Client: A phenylalanine stands out in one loop of this site, surrounded by side chains from both binder helices. The target is a PDZ domain-containing protein from Rotaria, possibly just one domain of it.

Target sequence: MCQELPTFDYKDHWQEEEIVLERSSNDNDTSLGFRIAGGNDQPFVENFTSIIVIHITENGLVDRDGRLKLYDIILRVNGVDYSNIKHQTAVRILKMSRNIVQLLIRRLVPQLIEVIELKYSNGN

Starting minibinder, 65 residues: QNLGFAPGMSPEEQLETYAEPIRQLRLVKAYLKGDRSPEARAAYEKFKKFYENGKYGDVGPPLPQ

Predicted complex (target, then binder):
Amino acid sequence: MCQELPTFDYKDHWQEEEIVLERSSNDNDTSLGFRIAGGNDQPFVENFTSIIVIHITENGLVDRDGRLKLYDIILRVNGVDYSNIKHQTAVRILKMSRNIVQLLIRRLVPQLIEVIELKYSNGN
Amino acid sequence: QNLGFAPGMSPEEQLETYAEPIRQLRLVKAYLKGDRSPEARAAYEKFKKFYENGKYGDVGPPLPQ
């Protein structure tokens, strides 16, 4: 059980979602409440230049909204293509947003993320 | 369009490429929760800059107009 990968057809296990976040105009803490890694100039790991969500702050805006998940790959923000973008440019565009933040994300279906996590949790 | 992956990458290659970031993030988070195994320590040392306060990767408050 613990070492066997599923026989899923990986071509059909990606999903994309459009998420629209709103910052309150009266919210003194306007942080979106997450962190990203990646960028074409600062790959997170070798050969992985995508912008990926690596942290979601507990009780922050993103966490309260609930749709953005750890490991999501960000493909577009407010019309800007994130698939080939420098790291600091990606951070800056998100910080320049004011009220509406429209995200297009790509993720593996939860079942495959769970398999990856179980495969690499051996010994913990 | 192959957004976020290299052109021509097979679905299997995409999964393998995506699994590595997840594995490393899991190890870093384990270290932050007290795991001191060699694997978790190595991951933490390699990626700790992404988790340091206030600078790298943090999507904080909007920039001033």

Consultant: That is target F44. The structures and outcomes we discuss are all computed predictions, untested by experiment. Each variant is compared with the template, meaning the best design so far.

Client: What does L25I do in the binder's first helix?

Consultant: L25 sits against target F44, I52, I54 and Y71. Predicted binding is improved, and this becomes the template. Isoleucine keeps those neighbours and adds target L70, so its branching probably suits this hydrophobic patch.

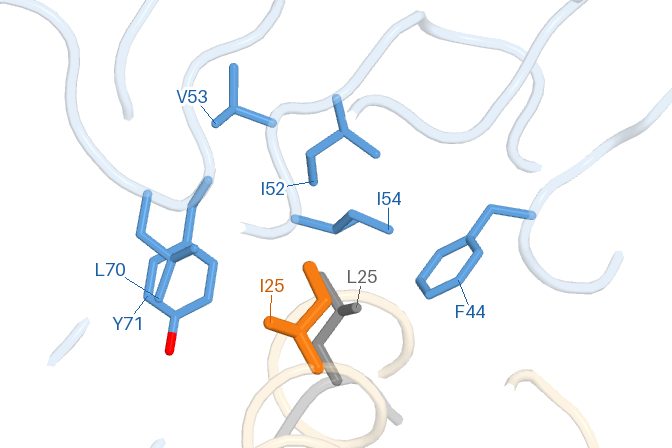
L25I near F44, I52, I54, L70 and Y71, with the old side chain gray, the new one orange and target residues blue. These views use one predicted model apiece and draw its polar contacts as dashes; a bond that most other predictions lack is treated as absent in the text.

Client: And I25W at the same position?

Consultant: I25 touches the patch just described. The predicted effect is strongly negative. No reliable bound arrangement emerges, which suggests that the large indole ring cannot fit there.

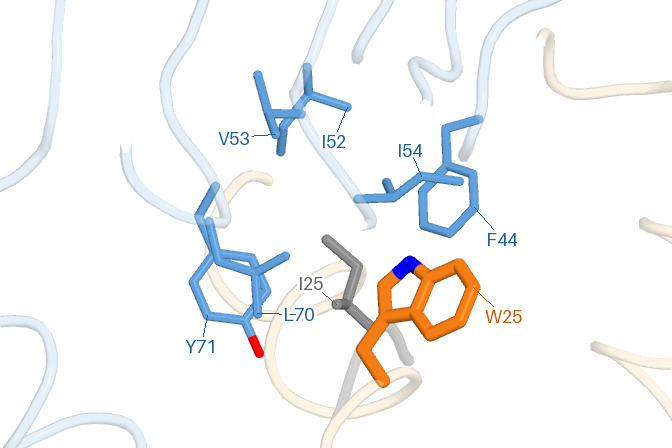
I25W beside target F44, I52, I54, L70 and Y71.

Client: How about E20Y+P21D+N53S?

Consultant: In helix 1, E20 touches target V45, and P21 touches F44, V45 and F48. Binder loop residue N53 hydrogen-bonds to target R35. This is a poorer predicted binder. Y20 and D21 keep the same partners, but S53 loses the hydrogen bond. A carboxylate among hydrophobic residues may be costly, though no substitution is isolated.

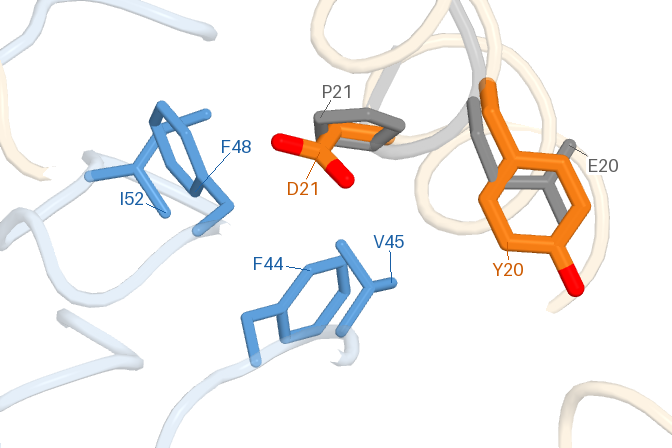
P21D and E20Y near target F44, V45 and F48.

Client: What happens with G60N in the binder's C-terminal loop?

Consultant: G60 only grazes target S31, L32 and K95. Predicted binding is essentially unchanged, so the template stays. Asparagine rests against S31, while binder P62 and L63 lose target R23 and K95 respectively. The gain and losses may cancel.

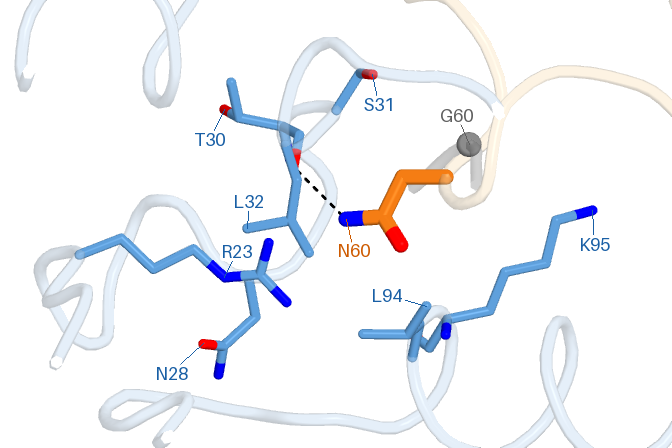
G60N near target R23, S31, L32 and K95.

Client: And E20S+F47W+V59I?

Consultant: E20 touches target V45, and F47 in helix 2 touches F44 and V45. Loop residue V59 meets target F34, I36 and L94, pairing with the F34 backbone. Predicted binding is greatly reduced. S20 and W47 largely give up V45, and I59 trades I36 for target L32 and V91. Binder I25 and F50 also lose contacts, so the added bulk may disturb the surrounding fit.

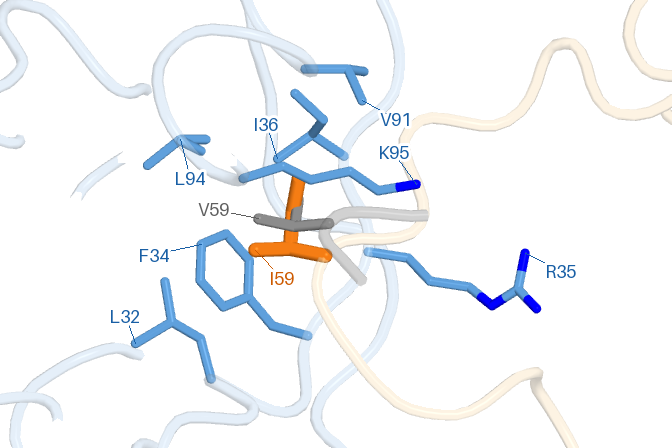
V59I among target L32, F34, I36, V91 and L94.

Client: What about R26D+K29R+L63K?

Consultant: In helix 1, R26 forms a salt bridge with target E117, and K29 touches target L70. In the tail, L63 contacts target R92, K95 and R98. The predicted effect is neutral. D26 hydrogen-bonds to target Y71 but lies near the like-charged E117, R29 keeps L70, and K63 has no stable partner. Perhaps the salt bridge and tail contacts contribute little.

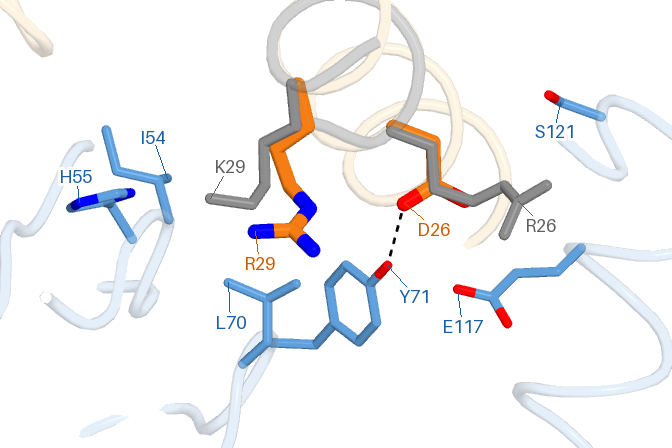
R26D and K29R near target L70, Y71 and E117.

Client: How does E20F+G60I fare?

Consultant: E20 lies against target V45, and G60 brushes target S31, L32 and K95. The variant is inferior by the score. F20 retains V45, I60 finds no lasting contact, and binder F50, N53 and Y56 each lose an interaction. The extra hydrophobic surface apparently buys nothing, although either substitution could be responsible.

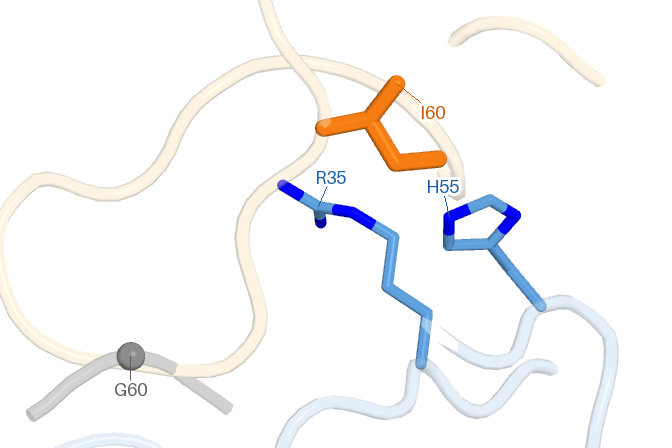
G60I near target R35 and H55, with the old binder overlaid on the new pose.

Client: And P21A+G60D?

Consultant: P21 touches target F44, V45 and F48, while G60 has only those glancing contacts. This is a better predicted binder, and both substitutions enter the template. A21 keeps F44 and F48. D60 touches target S31, hydrogen-bonds to the backbone of L32 and G33, and bonds to K95 through its own backbone. Alanine favors a helix more than proline does, and aspartate readily accepts hydrogen bonds from backbone amides, so either may help.

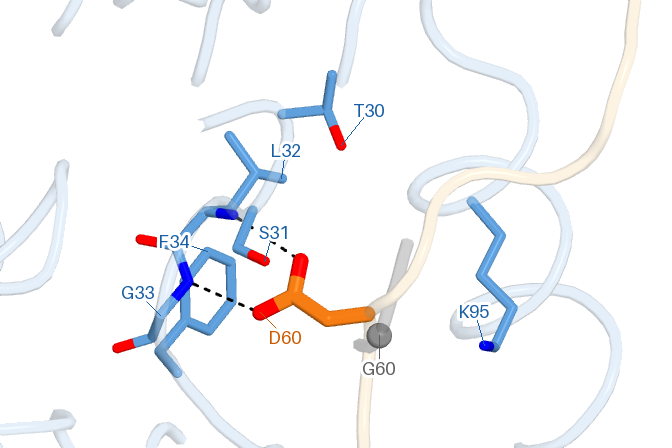
G60D beside target S31, L32, G33 and K95.

Client: What does F47I+Y51D+L63E do?

Consultant: F47 touches target F44. Y51, also in helix 2, rests on target I54, with its backbone bonded to R35. L63 meets target K95 and M96. Here the predicted effect is negative. I47 reaches F44 and I54, but D51 only skims R35 and E63 disengages. Replacing the aromatic ring over I54 with a charge is one plausible cause.

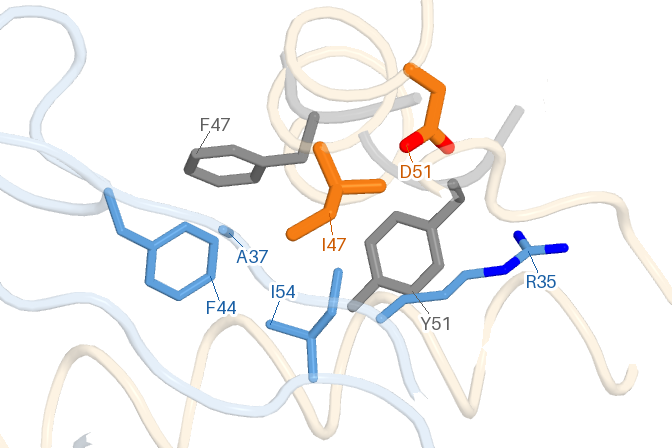
Y51D and F47I near target R35, F44 and I54, with the old binder overlaid on the new pose.

Client: And R26M+E52R+D60L?

Consultant: R26 pairs with target E117, loop residue E52 grazes target R35, and D60 bonds to target L32, G33 and K95. Predicted binding is about the same. M26 lies against target E117 and Y120, R52 stays marginal, and L60 loses the hydrogen bonds. Unless the other substitutions compensate, those bonds seem dispensable, which cautions against crediting D60 alone for the earlier gain.

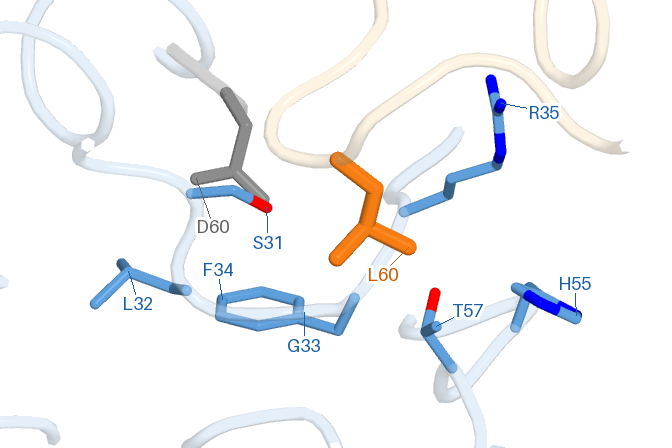
D60L near target S31, L32, G33, F34 and R35, with the old binder overlaid on the new pose.

Client: What about D58S alone?

Consultant: D58, in the C-terminal loop, forms a salt bridge with target R35. The variant is level with the template by the score and is not kept. Serine still touches R35, so the charge pair probably adds little, as is common where water competes.

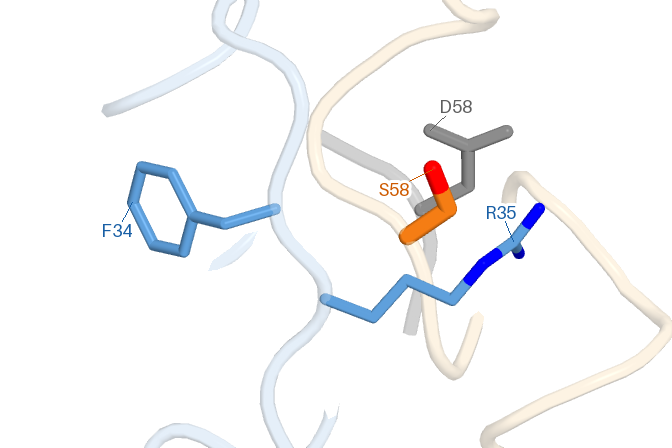
D58S beside target F34 and R35.

Client: How does T17F compare?

Consultant: T17 in helix 1 touches target F48. The substitution leaves predicted binding effectively unchanged. Phenylalanine also reaches target N47, but binder A6 loses its backbone pairing with that residue, so one interaction may simply replace another.

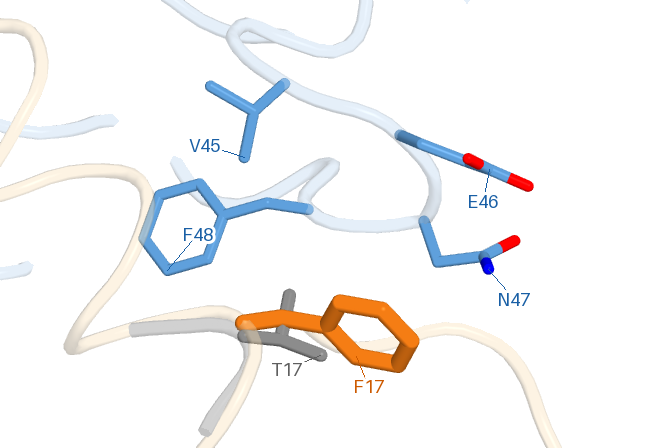
T17F beside target N47 and F48.

Client: And I25M?

Consultant: In this template, I25 contacts target F44, I52, I54 and Y71. Methionine makes a poorer predicted binder. It touches the same residues, so its contacts do not explain the difference. A longer, flexible chain may fit less snugly or cost more to immobilize.

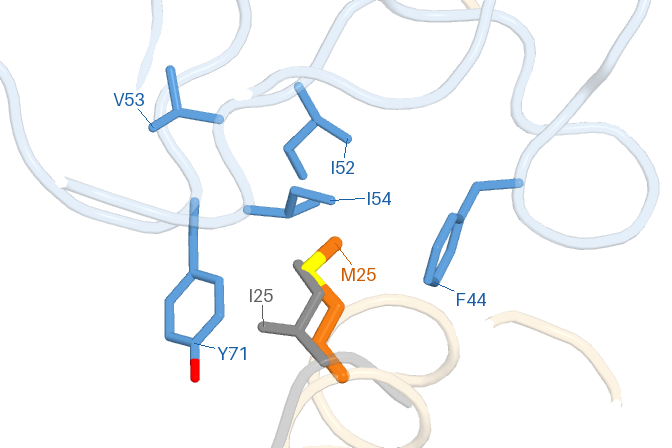
I25M among target F44, I52, I54 and Y71.

Client: What happens with Y51K?

Consultant: Y51 covers target I54 and makes a backbone hydrogen bond to R35. Predicted binding is sharply reduced. Lysine holds no steady contact, and neighbouring binder K49 and F50 lose target Q42 and A37 respectively. The tyrosine ring probably seats this part of helix 2 in a way that a charged chain cannot.

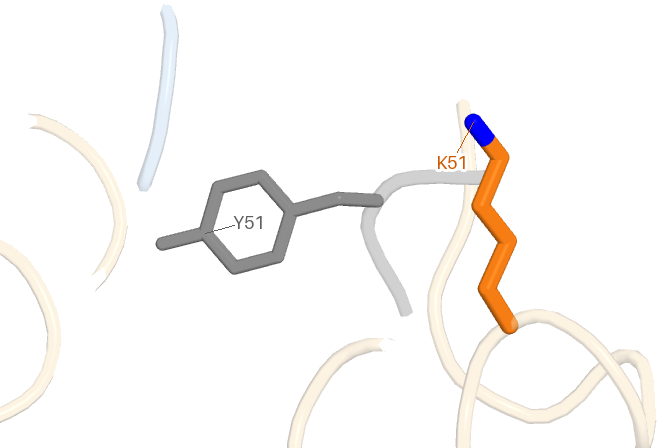
Y51K with the old binder overlaid on the new pose and no target residue close enough to draw.

Client: How about Q24N+F50W+V59L?

Consultant: Q24 in helix 1 touches target F44, and F50 in helix 2 touches target A37 and H87. V59 nestles among target L32, F34, I36 and L94. The score ranks this variant as inferior. N24 keeps F44 and W50 gains contacts, including hydrogen bonds to target Q42 and P43, but L59 leaves its pocket for target K95. That loss may outweigh the gains.

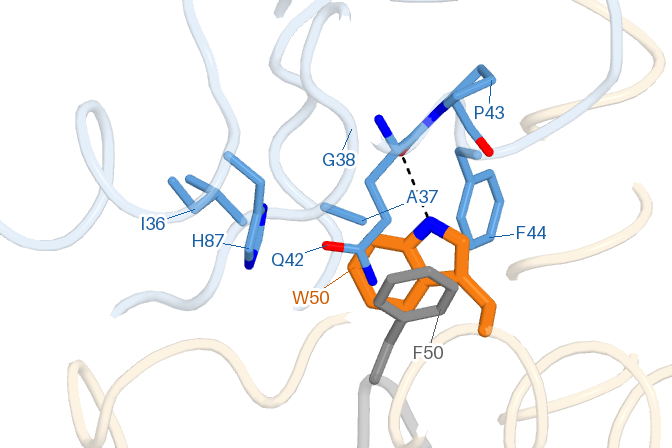
F50W near target A37, Q42, P43, F44 and H87, with the old binder overlaid on the new pose.

Client: And L15A+K55A?

Consultant: L15 in helix 1 contacts target Y10, L108 and I116, whereas loop residue K55 hardly reaches target V91. The predicted effect is negative and large. A15 retains only Y10, A55 remains peripheral, and the binder shifts position. Losing leucine's hydrophobic reach is the likelier cause, though the pair is not separated.

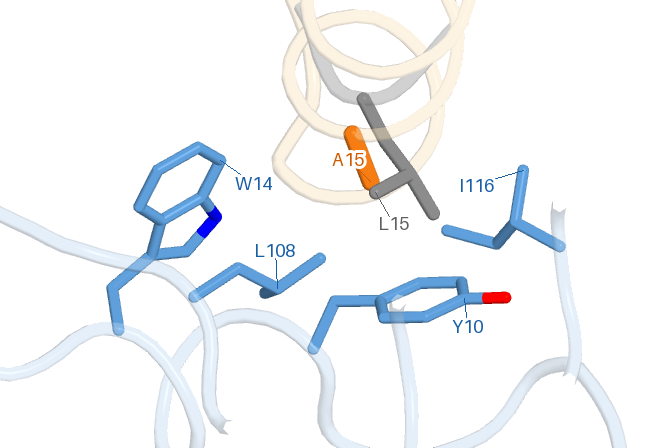
L15A near target Y10, W14, L108 and I116.

Client: What does M9Y+Y51D+G57L do?

Consultant: M9, in the N-terminal loop, touches target N47. Y51 rests on target I54, and loop residue G57 pairs backbone to backbone with target I36. This is a far poorer predicted binder. Y9 adds a hydrogen bond to N47, while D51 disengages. L57 touches target I36, V91 and L94 but lacks the backbone pairing. Losing both the tyrosine and that pairing could account for the drop.

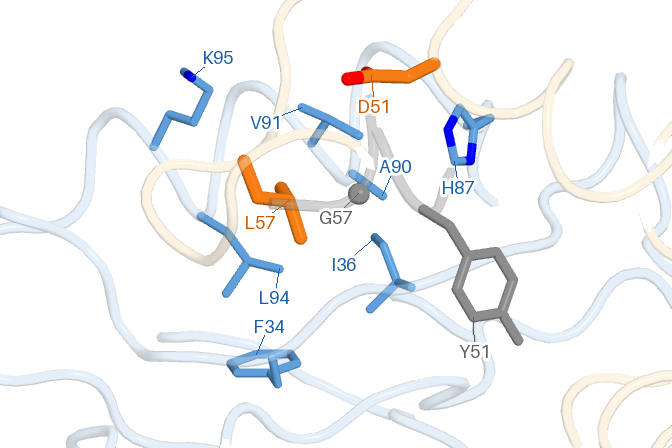
G57L and Y51D with target I36, V91 and L94, the old binder overlaid on the new pose.

Client: And F47H+N53P+D58S?

Consultant: F47 touches target F44, while N53 and D58 hold target R35 by a hydrogen bond and a salt bridge. The predicted effect is positive, and all three are carried forward. H47 keeps F44, and P53 and S58 make only faint contacts. Binder F50 gains F44 and a backbone bond to R35. Proline may stiffen the loop helpfully, but the contacts do not settle the cause, and D58S alone is neutral.

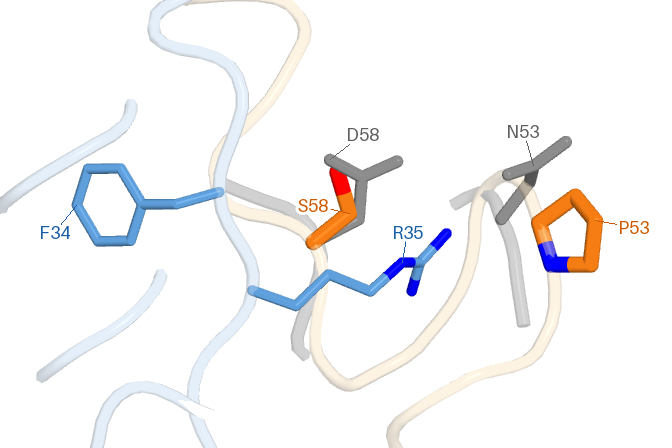
D58S and N53P near target F34 and R35.

Client: Which design is best overall?

Consultant: That one, which carries P21A+L25I+F47H+N53P+D58S+G60D. It is a far better predicted binder than the start, with a confidently modelled interface.

Final sequence: QNLGFAPGMSPEEQLETYAEAIRQIRLVKAYLKGDRSPEARAAYEKHKKFYEPGKYGSVDPPLPQ

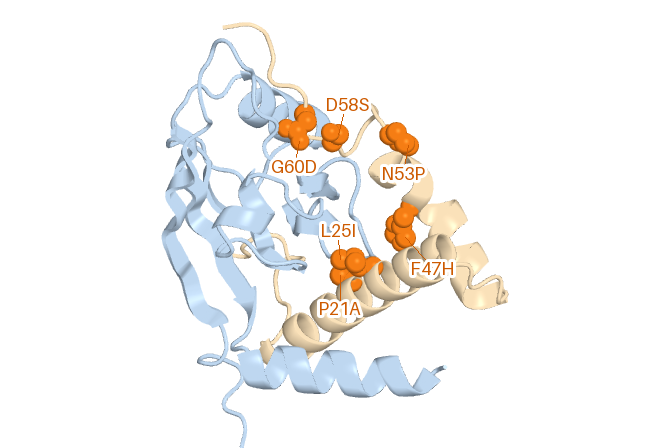
The final complex, with the target pale blue, the binder pale orange and side chains that differ from the start as orange spheres.

Client: So what does this target want from a binder?

Consultant: The predictions favor closely fitted hydrophobic side chains. The clearest cases are isoleucine at binder position 25, against target F44, I52, I54 and Y71, and tyrosine at 51, over target I54. Combined substitutions also suggest keeping leucine at 15 for target L108 and I116, valine at 59 for the pocket around target F34, and glycine at 57 for backbone pairing with target I36.

Alanine at 21 with aspartate at 60 is favored as a pair, as is the trio of histidine at 47, proline at 53 and serine at 58. The salt bridges to target R35 and E117 appear optional.

The predictions argue against tryptophan or methionine at 25 and against a charge at 51. Less certainly, they disfavor aspartate at 21, a smaller residue at 15, and larger ones at 57 or 59. Extra contacts seem worth little if they displace these anchors.